The starting design was a 69-residue minibinder with four helices, modelled against odorant-binding protein 4 from Acrididae.

Target sequence: MFYFYALTFCCLLWLLFHCSVNCSDINIWRECNETYPVPDATLISFRNNGSIPDENNITARCFTDCYGKKTNMLTSDGSFNWTTLEHILSNFKMKHTAMDVLGKCRKDPSDDECMQSYLSLKCVAETILSLINAR

Starting design: ETLVERILKKIGMSEELFERIVDHMPPPDGIDKDSEEGRQKRILAAFFMINRILGMLPEDALLDVAELQ

The predicted pose of the binder on its target:
């Protein structure tokens, strides 16, 4: 009897944990958009083309920095978290090709605010879009 | 209107681009890629990759993706 209640409690905690992960993604988007408001059109451009319309727009670059860091796609210096990236690409048919190309992504030596993070995420998005469109 | 079509309108992605992404998503081991379960799992994998790599899906789109689960 006690084991059945303990197992039920553990299953409920597991379900709450999964809900928290989904809610975490929504909360991350909200936090980043509140700090760095971006128009829907900017994000639509990124989803379809891999880049924002105006790369001089600091607010848009810093939205990508906020989102990339809070989702663990990026480390604190704006470079890739390779463990996270490999996990996300685990369901992608061309994972190994993508990882090879991503190893060549440009690092920006400039001090432009949030530019390294933006360029990292741009490199991933452009790589994936190029691979699915080329074939 | 299907739920997938509603999500794609919310995120401004064409059906053509989305289907190309799905075509690059293999099914889980032991599941036929063309079965109903196989296709649904490939669609979910595509949306999760889109969210993390192509772009930061807005709250109302994420709620619709959760409804697919």
């Amino acid at each position: 009897m006690f084991y059945f209640y303990a197992l039920t409690f553990c299953c409920l905690l597991w379900l709450l944990f999964h809900c928290s992960v989904n809610c975490s993604d929504i909360n991350i988007w909200r936090e980043c958009n509140e700090t760095y408001p971006v128009p829907d059109a900017t994000l639509i451009s990124f989803r379809n083309n891999g880049s924002i319309p105006d790369e001089n727009n600091i607010t848009a670059r810093c939205f990508t920095d906020c989102y990339g860091k809070k989702t663990n796609m990026l480390t604190s210096d704006g470079s890739f978290n390779w463990t996270t990236l490999e996990h996300i690409l685990s369901n992608f048919k061309m994972k190994h090709t993508a990882m090879d190309v991503l190893g060549k992504c440009r690092k920006d030596p400039s001090d432009d605010e949030c530019m390294q993070s933006y360029l990292s995420l741009k490199c991933v998005a452009e790589t994936i879009l190029s691979l699915i469109n080329a074939r | 209107e299907t739920l997938v079509e509603r999500i794609l309108k919310k995120i401004g992605m064409s059906e053509e681009l989305f289907e190309r992404i799905v075509d690059h998503m293999p099914p889980p081991d032991g599941i036929d890629k063309d079965s109903e379960e196989g296709r649904q799992k490939r669609i979910l994998a595509a949306f999760f990759m889109i969210n993390r790599i192509l772009g930061m899906l807005p709250e109302d789109a994420l709620l619709d993706v959760a409804e697919l689960q």

The end of binder helix 3 and the following loop lay against a largely hydrophobic target surface that included Y67, I88 and I128. Helix 2 ran beside target F92 and I132, helix 4 beside target I26 and R30, and the end of helix 1 met target R47.

All structures and outcomes here reflect a computed view of the interface, not laboratory measurements. Each design was made from the best one so far, called the working design, and replaced it only where stated.

## Design 1: M25F+P26D

In the loop after helix 2, binder M25 touched target N91 and F92, and binder P26 touched target K93. M25F+P26D gave a better predicted binder and became the working design. Both positions kept their partners, and D26 added a backbone hydrogen bond to target N91. This bond or the aromatic ring may have steadied the loop, but neither mutation was tried alone.

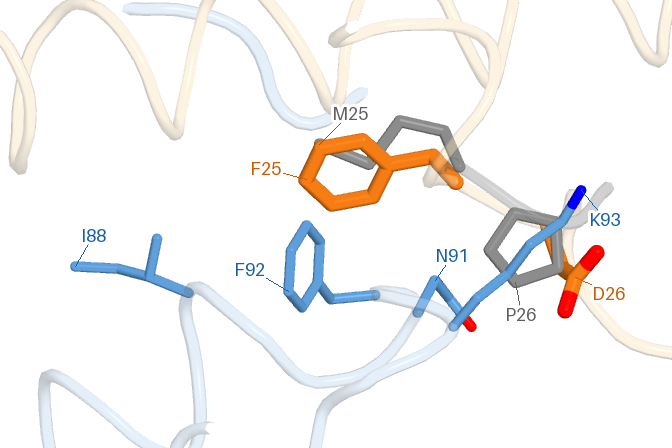
M25F+P26D beside target I88, N91, F92 and K93, with old side chains gray, new ones orange and target residues blue. Throughout, dashed lines are the polar contacts of just the one model drawn; the description keeps to bonds found in a majority of the models.

## Design 2: L17A

L17, in binder helix 2, only grazed target N48, L129 and N133. The L17A variant was predicted to bind less strongly than the working design. Alanine made no lasting target contact, suggesting that leucine had supplied some peripheral packing or supported its own helix.

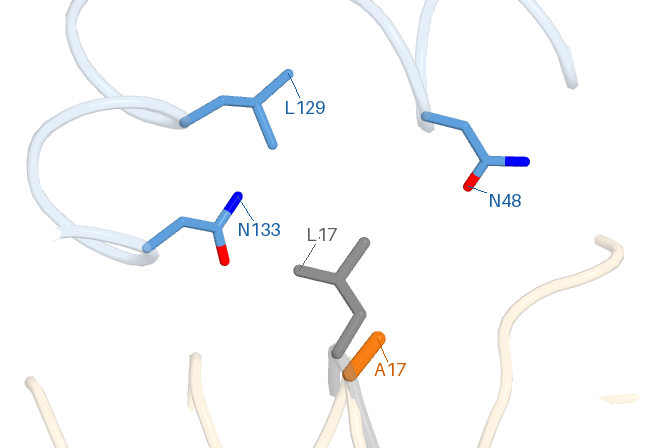
L17A beside target N48, L129 and N133.

## Design 3: M13W

Binder loop residue M13 lightly touched target R47 and N48. For the M13W variant, the predicted affinity declined sharply. Tryptophan rested against R47 and hydrogen-bonded to N48, but binder G12 lost its backbone bond to N48. The large ring may have displaced the turn.

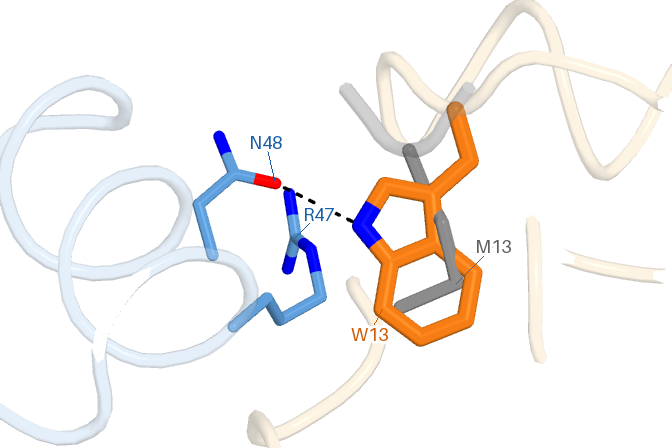
M13W beside target R47 and N48.

## Design 4: G12L+A66W

The backbone of binder G12 bonded to target N48, while A66, in binder helix 4, had no regular partner. G12L+A66W produced much weaker predicted binding. W66 reached target I26, but L12 lost the bond to N48. The turn may need the backbone freedom of glycine, although either mutation could have contributed.

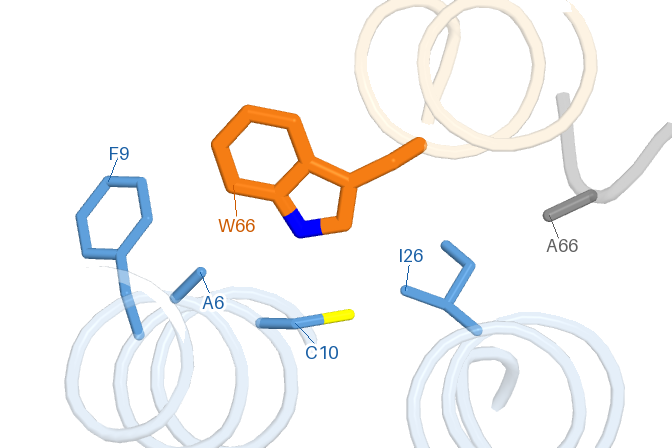
A66W beside target A6, F9, C10 and I26, with the old binder laid onto the new pose.

## Design 5: M49E

M49, in binder helix 3, lay among target I88, L89, F92 and I128. Introducing M49E led to looser binding in the prediction. Glutamate retained only the I88 contact, and its charge was probably ill suited to these nonpolar surroundings.

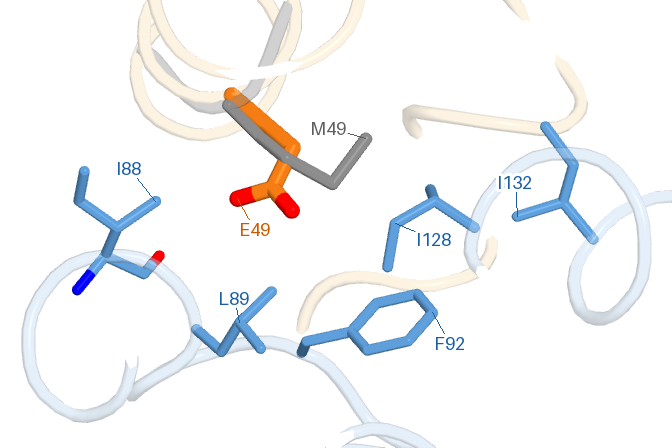
M49E beside target I88, L89, F92 and I128.

## Design 6: F25R+L57Q+E59L

Binder F25 touched target N91 and F92, and binder L57 met target W29 and R47. E59, in binder helix 4, lay against target I26 and W29 and formed a salt bridge with R30. F25R+L57Q+E59L gave a far worse predicted binder. The pose shifted: R25 kept its neighbors, Q57 met target W29 and L43, and L59 disengaged. Loss of the salt bridge was one plausible cause among several.

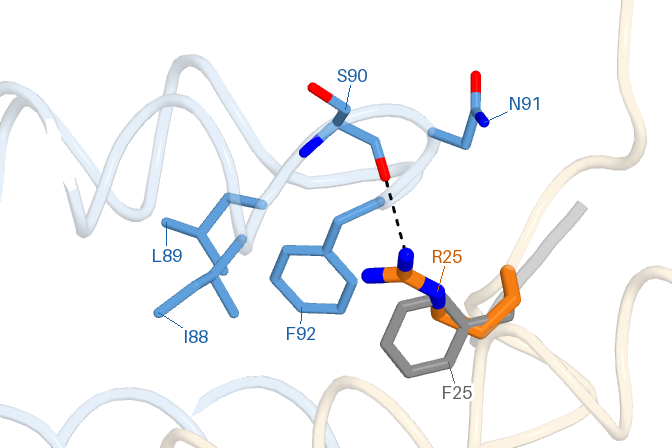
F25R beside target I88, N91 and F92.

## Design 7: P28I

Binder loop residue P28 made no consistent target contact. The P28I variant was predicted to bind less strongly than the working design. Isoleucine reached target N91, but removing the rigid proline may have cost more by loosening the loop.

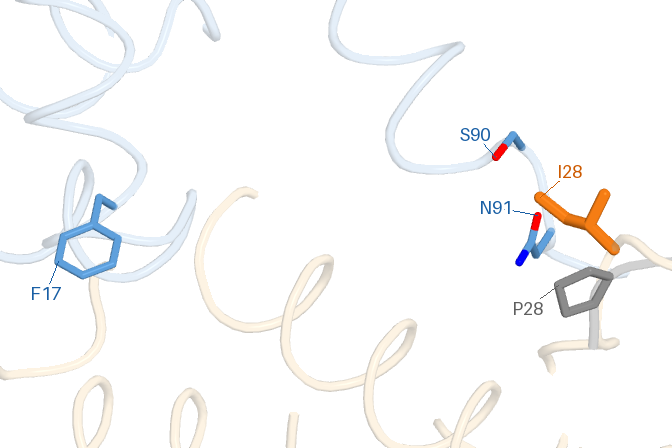
P28I beside target F17, S90 and N91.

## Design 8: H24S

H24, at the end of binder helix 2, touched target F92, M94 and I132 and shared a backbone hydrogen bond with K93. For the H24S variant, the predicted affinity improved, and it became the working design. Serine kept the F92 contact and the backbone bond and added a hydrogen bond to target R135. A small, neutral side chain may have fitted this edge more easily.

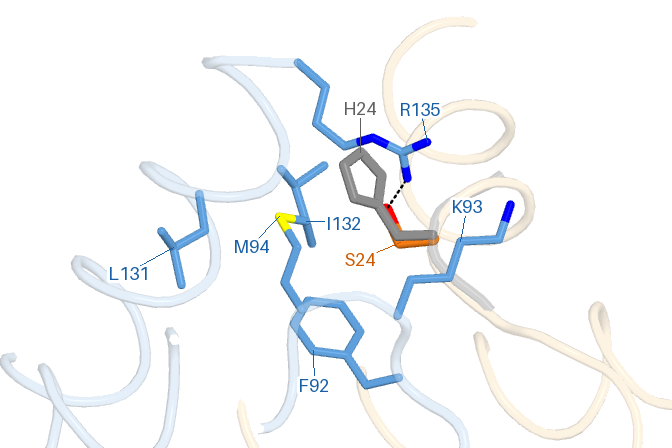
H24S beside target F92, K93, M94, I132 and R135.

## Design 9: F25Q+M49I+E59Q

Binder F25 rested on target N91 and F92, binder M49 on target I88 and I128, and binder E59 on target I26, with a salt bridge to R30. F25Q+M49I+E59Q produced much weaker predicted binding. Q25 only brushed the target, I49 exchanged its partners for F92, and Q59 replaced the salt bridge with a hydrogen bond. Losses at all three sites may have added up.

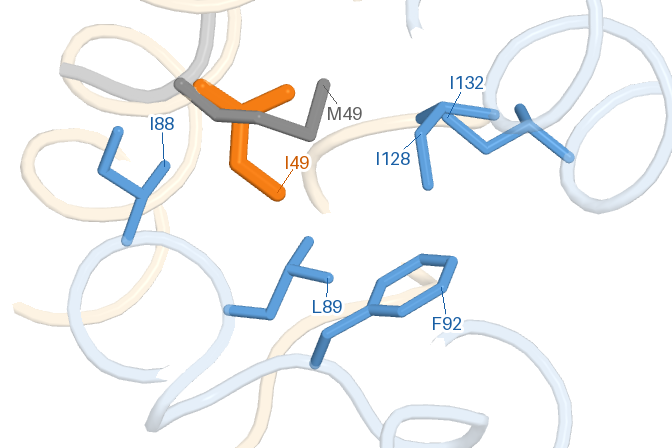
M49I beside target I88, F92 and I128.

## Design 10: I11Y+I53L+P58L

Binder I11, in helix 1, contacted target R47, and binder P58 lay on target W29. I53, in binder helix 3, nestled among target L85, I88, L89, V124 and I128. Introducing I11Y+I53L+P58L led to far looser modelled binding. Y11 retained R47, L53 traded I128 for target M73, and L58 left W29 for target D40. An altered hydrophobic fit or a more flexible loop could have contributed, but the effects were not separated.

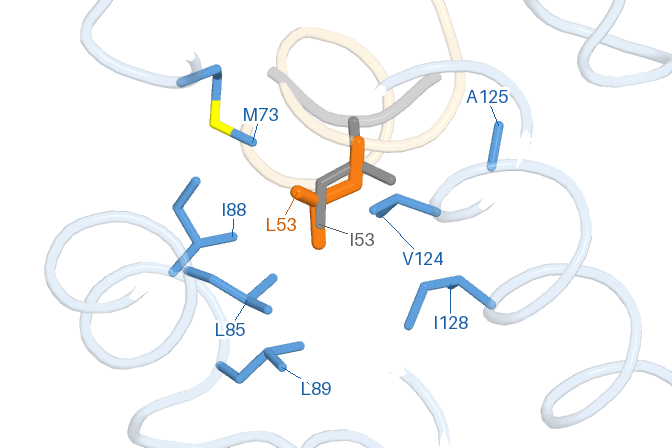
I53L beside target M73, L85, I88, V124 and I128.

## Design 11: E36P

E36, early in binder helix 3, had no persistent target partner. E36P gave essentially no change in predicted binding and was not carried forward. Proline also stayed clear of the target, and was perhaps tolerated because it disrupts a helix least near its start.

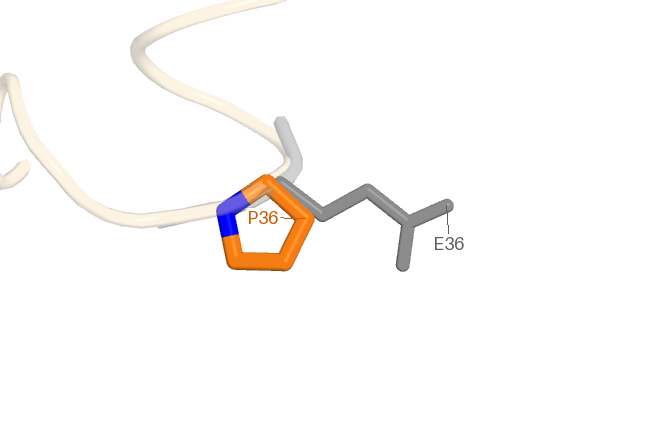
E36P, with no target residue close enough to be drawn.

## Design 12: I11Y+D26W

Binder I11 touched target R47 and bonded to it through the backbone, while binder D26 met target N91 and K93. The I11Y+D26W variant was predicted to bind much less strongly than the working design. Both new residues preserved those contacts, which left the result unexplained. Both designs containing I11Y fared badly, but neither isolated it.

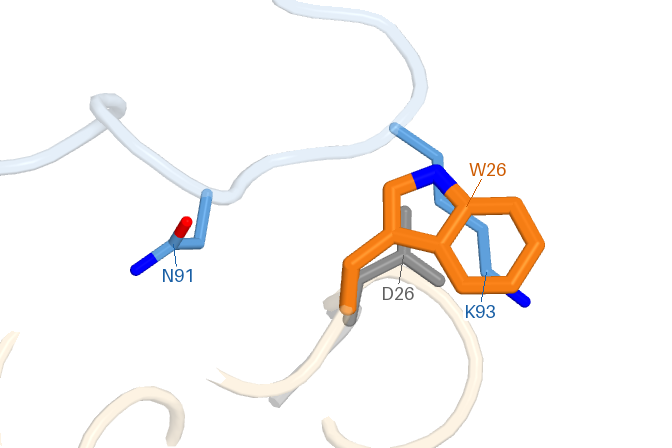
D26W beside target N91 and K93.

## Design 13: M49V

Binder M49 lay against target I88 and I128. For the M49V variant, the computed affinity declined. Valine merely skimmed I88. Together with the glutamate and isoleucine designs, this suggested that the position needed the reach of methionine as well as its nonpolar character.

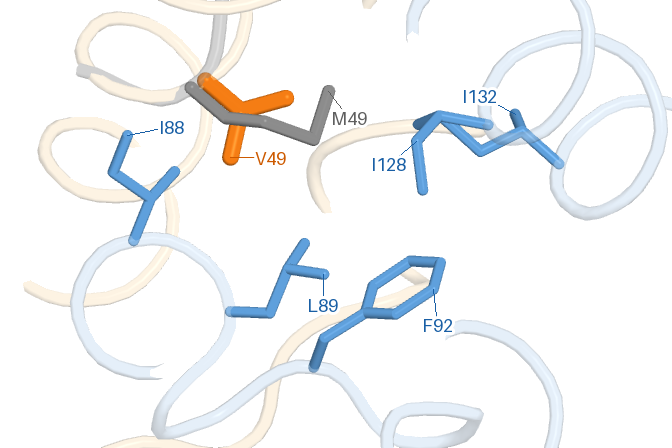
M49V beside target I88, F92 and I128.

## Design 14: G12W

G12, just after binder helix 1, made a backbone hydrogen bond to target N48. G12W produced weaker predicted binding. Like leucine, tryptophan lost that bond, and it kept only slight contact with N48. This supported the inference that the turn depended on a conformation most accessible to glycine.

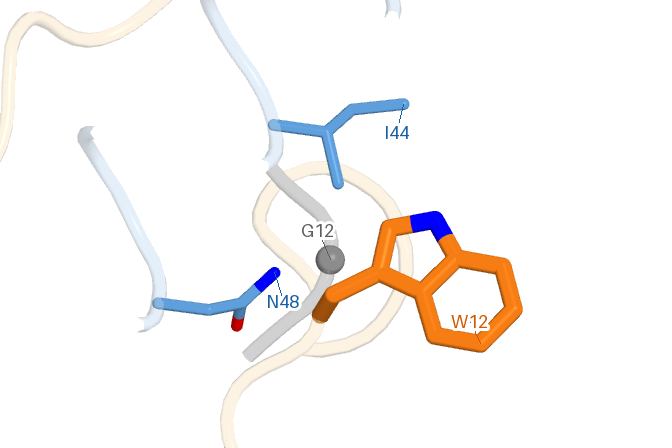
G12W beside target I44 and N48.

## Design 15: M13E+E59V+A66S

Binder M13 grazed target R47 and N48, binder E59 engaged target I26 and R30, and binder A66 now touched target N22. Introducing M13E+E59V+A66S led to much looser predicted binding. E13 gained a salt bridge to R47 and a hydrogen bond to N48, but V59 and S66 lost their contacts. As with M13W, binder G12 lost its bond to N48. These losses probably outweighed the new interactions.

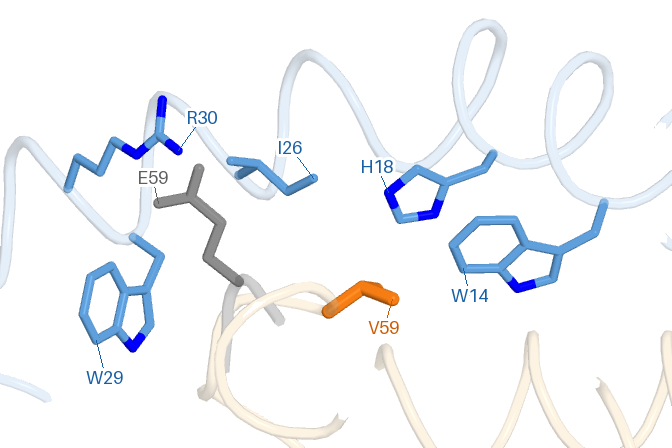
E59V beside target I26, W29 and R30.

## Design 16: L17A+A45M+M56G

Binder L17 now rested on target L129, and A45, in binder helix 3, lacked a stable partner. Binder loop residue M56 touched target W29, F63 and Y67, with a backbone bond to R47. L17A+A45M+M56G gave a better predicted binder and became the working design. A17 lost contact, M45 reached target N91, and G56 kept only the backbone bond. Because L17A alone had been unfavorable, the gain probably came from added packing at position 45, greater loop freedom at 56, or both.

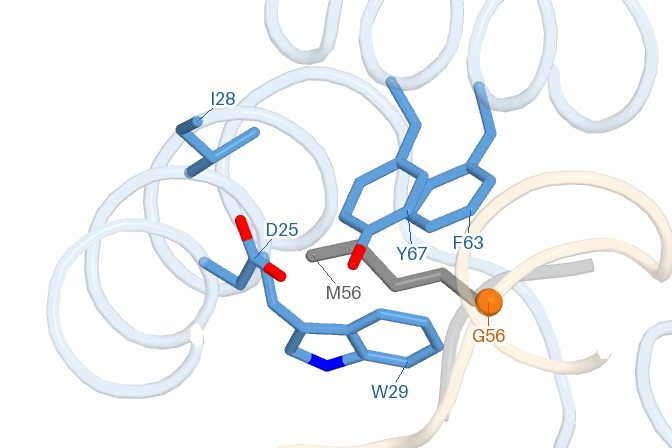
M56G beside target W29, F63 and Y67.

## Design 17: S24D+L62N+Q69H

Binder S24 met target F92 and K93, binder L62 in helix 4 lay on target D25 and I26, and binder Q69 hydrogen-bonded to target S20. The S24D+L62N+Q69H variant was predicted to bind less strongly than the working design. D24 formed a salt bridge with target R135, but N62 lost D25 and H69 lost S20. The new charge pair apparently did not compensate.

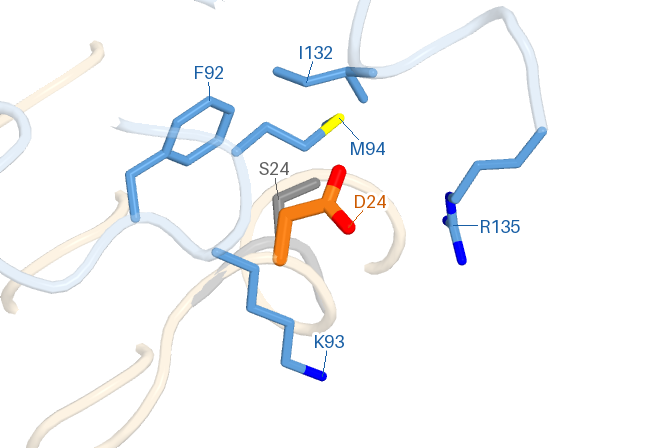
S24D beside target F92, K93 and R135.

## Design 18: L54A+L62F

Binder loop residue L54 touched target R47, A125 and L129, and binder L62 touched target D25 and I26. For the L54A+L62F variant, the modelled affinity declined. F62 extended to target V21 and N22, whereas A54 retained only R47, and binder I53 lost target L85 and I88. The central packing lost may have mattered more than the peripheral packing gained.

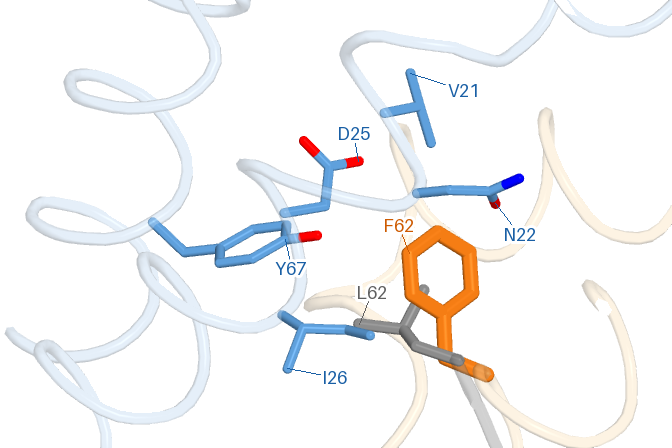
L62F beside target V21, N22, D25 and I26.

## Design 19: M45K+G55M

Binder M45 lay against target N91, and binder loop residue G55 made faint contact with target W29, L43, F46 and F63. M45K+G55M produced weaker predicted binding. K45 hydrogen-bonded to target S90, and M55 settled among target F46, F63, T64, Y67 and L121. These added contacts did not explain the decline, which may have reflected loop strain or the loss of M45 packing.

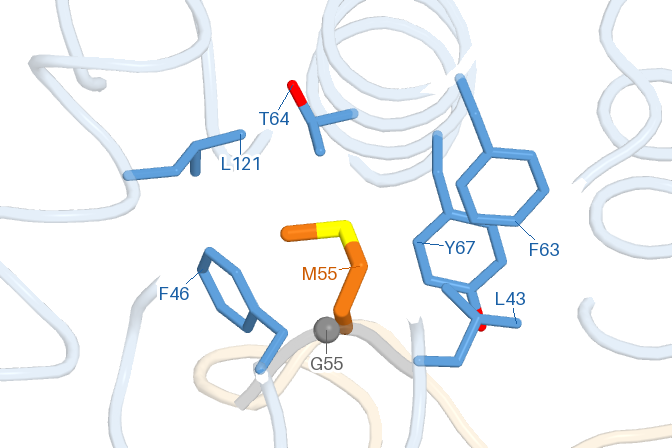
G55M beside target F46, F63, Y67 and L121.

## The best design and what the predictions favored

Design 16 was the best overall, carrying L17A+H24S+M25F+P26D+A45M+M56G. It was predicted to bind far better than the starting design, and its interface was modelled with confidence.

Final sequence: ETLVERILKKIGMSEEAFERIVDSFDPPDGIDKDSEEGRQKRILMAFFMINRILGGLPEDALLDVAELQ

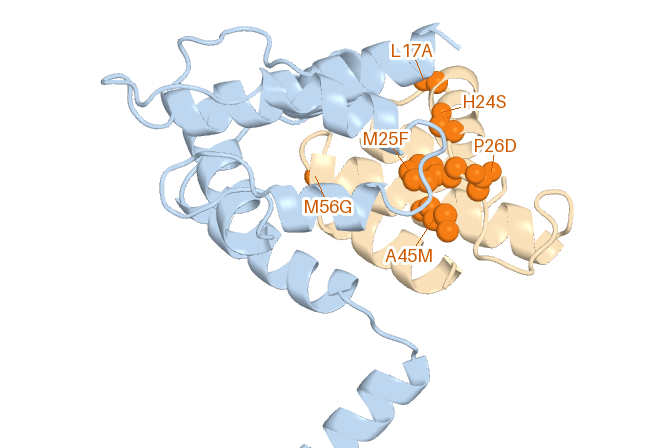
The final complex, with the target pale blue, the binder pale orange and side chains that differ from the start as orange spheres.

The predictions favored a hydrophobic center, with a long, flexible methionine at binder position 49 and branched aliphatic residues at 53 and 54, together covering target L85, I88, F92, V124, A125, I128 and L129. Polar contacts flanked it: binder N51 and R52, which were never mutated, engaged target D25, and binder E59 paired with target R30. Every design that replaced E59 was much worse, though each carried other mutations too. Nearby, binder L62 and L63 covered target I26.

Along target N91 to K93, the favored arrangement combined backbone hydrogen bonds with a small serine at binder position 24, phenylalanine at 25, aspartate at 26 and methionine at 45. Near target R47 and N48, the predictions favored keeping binder I11, G12 and M13, and the best design had glycines at 55 and 56.

The predictions disfavored a charged or shorter side chain at binder position 49, bulky replacements at 12 or 13, and exchanging the loop proline at 28 for isoleucine. Added contacts were an unreliable guide, since new salt bridges and larger side chains repeatedly accompanied weaker predicted binding when existing packing or backbone hydrogen bonds were lost.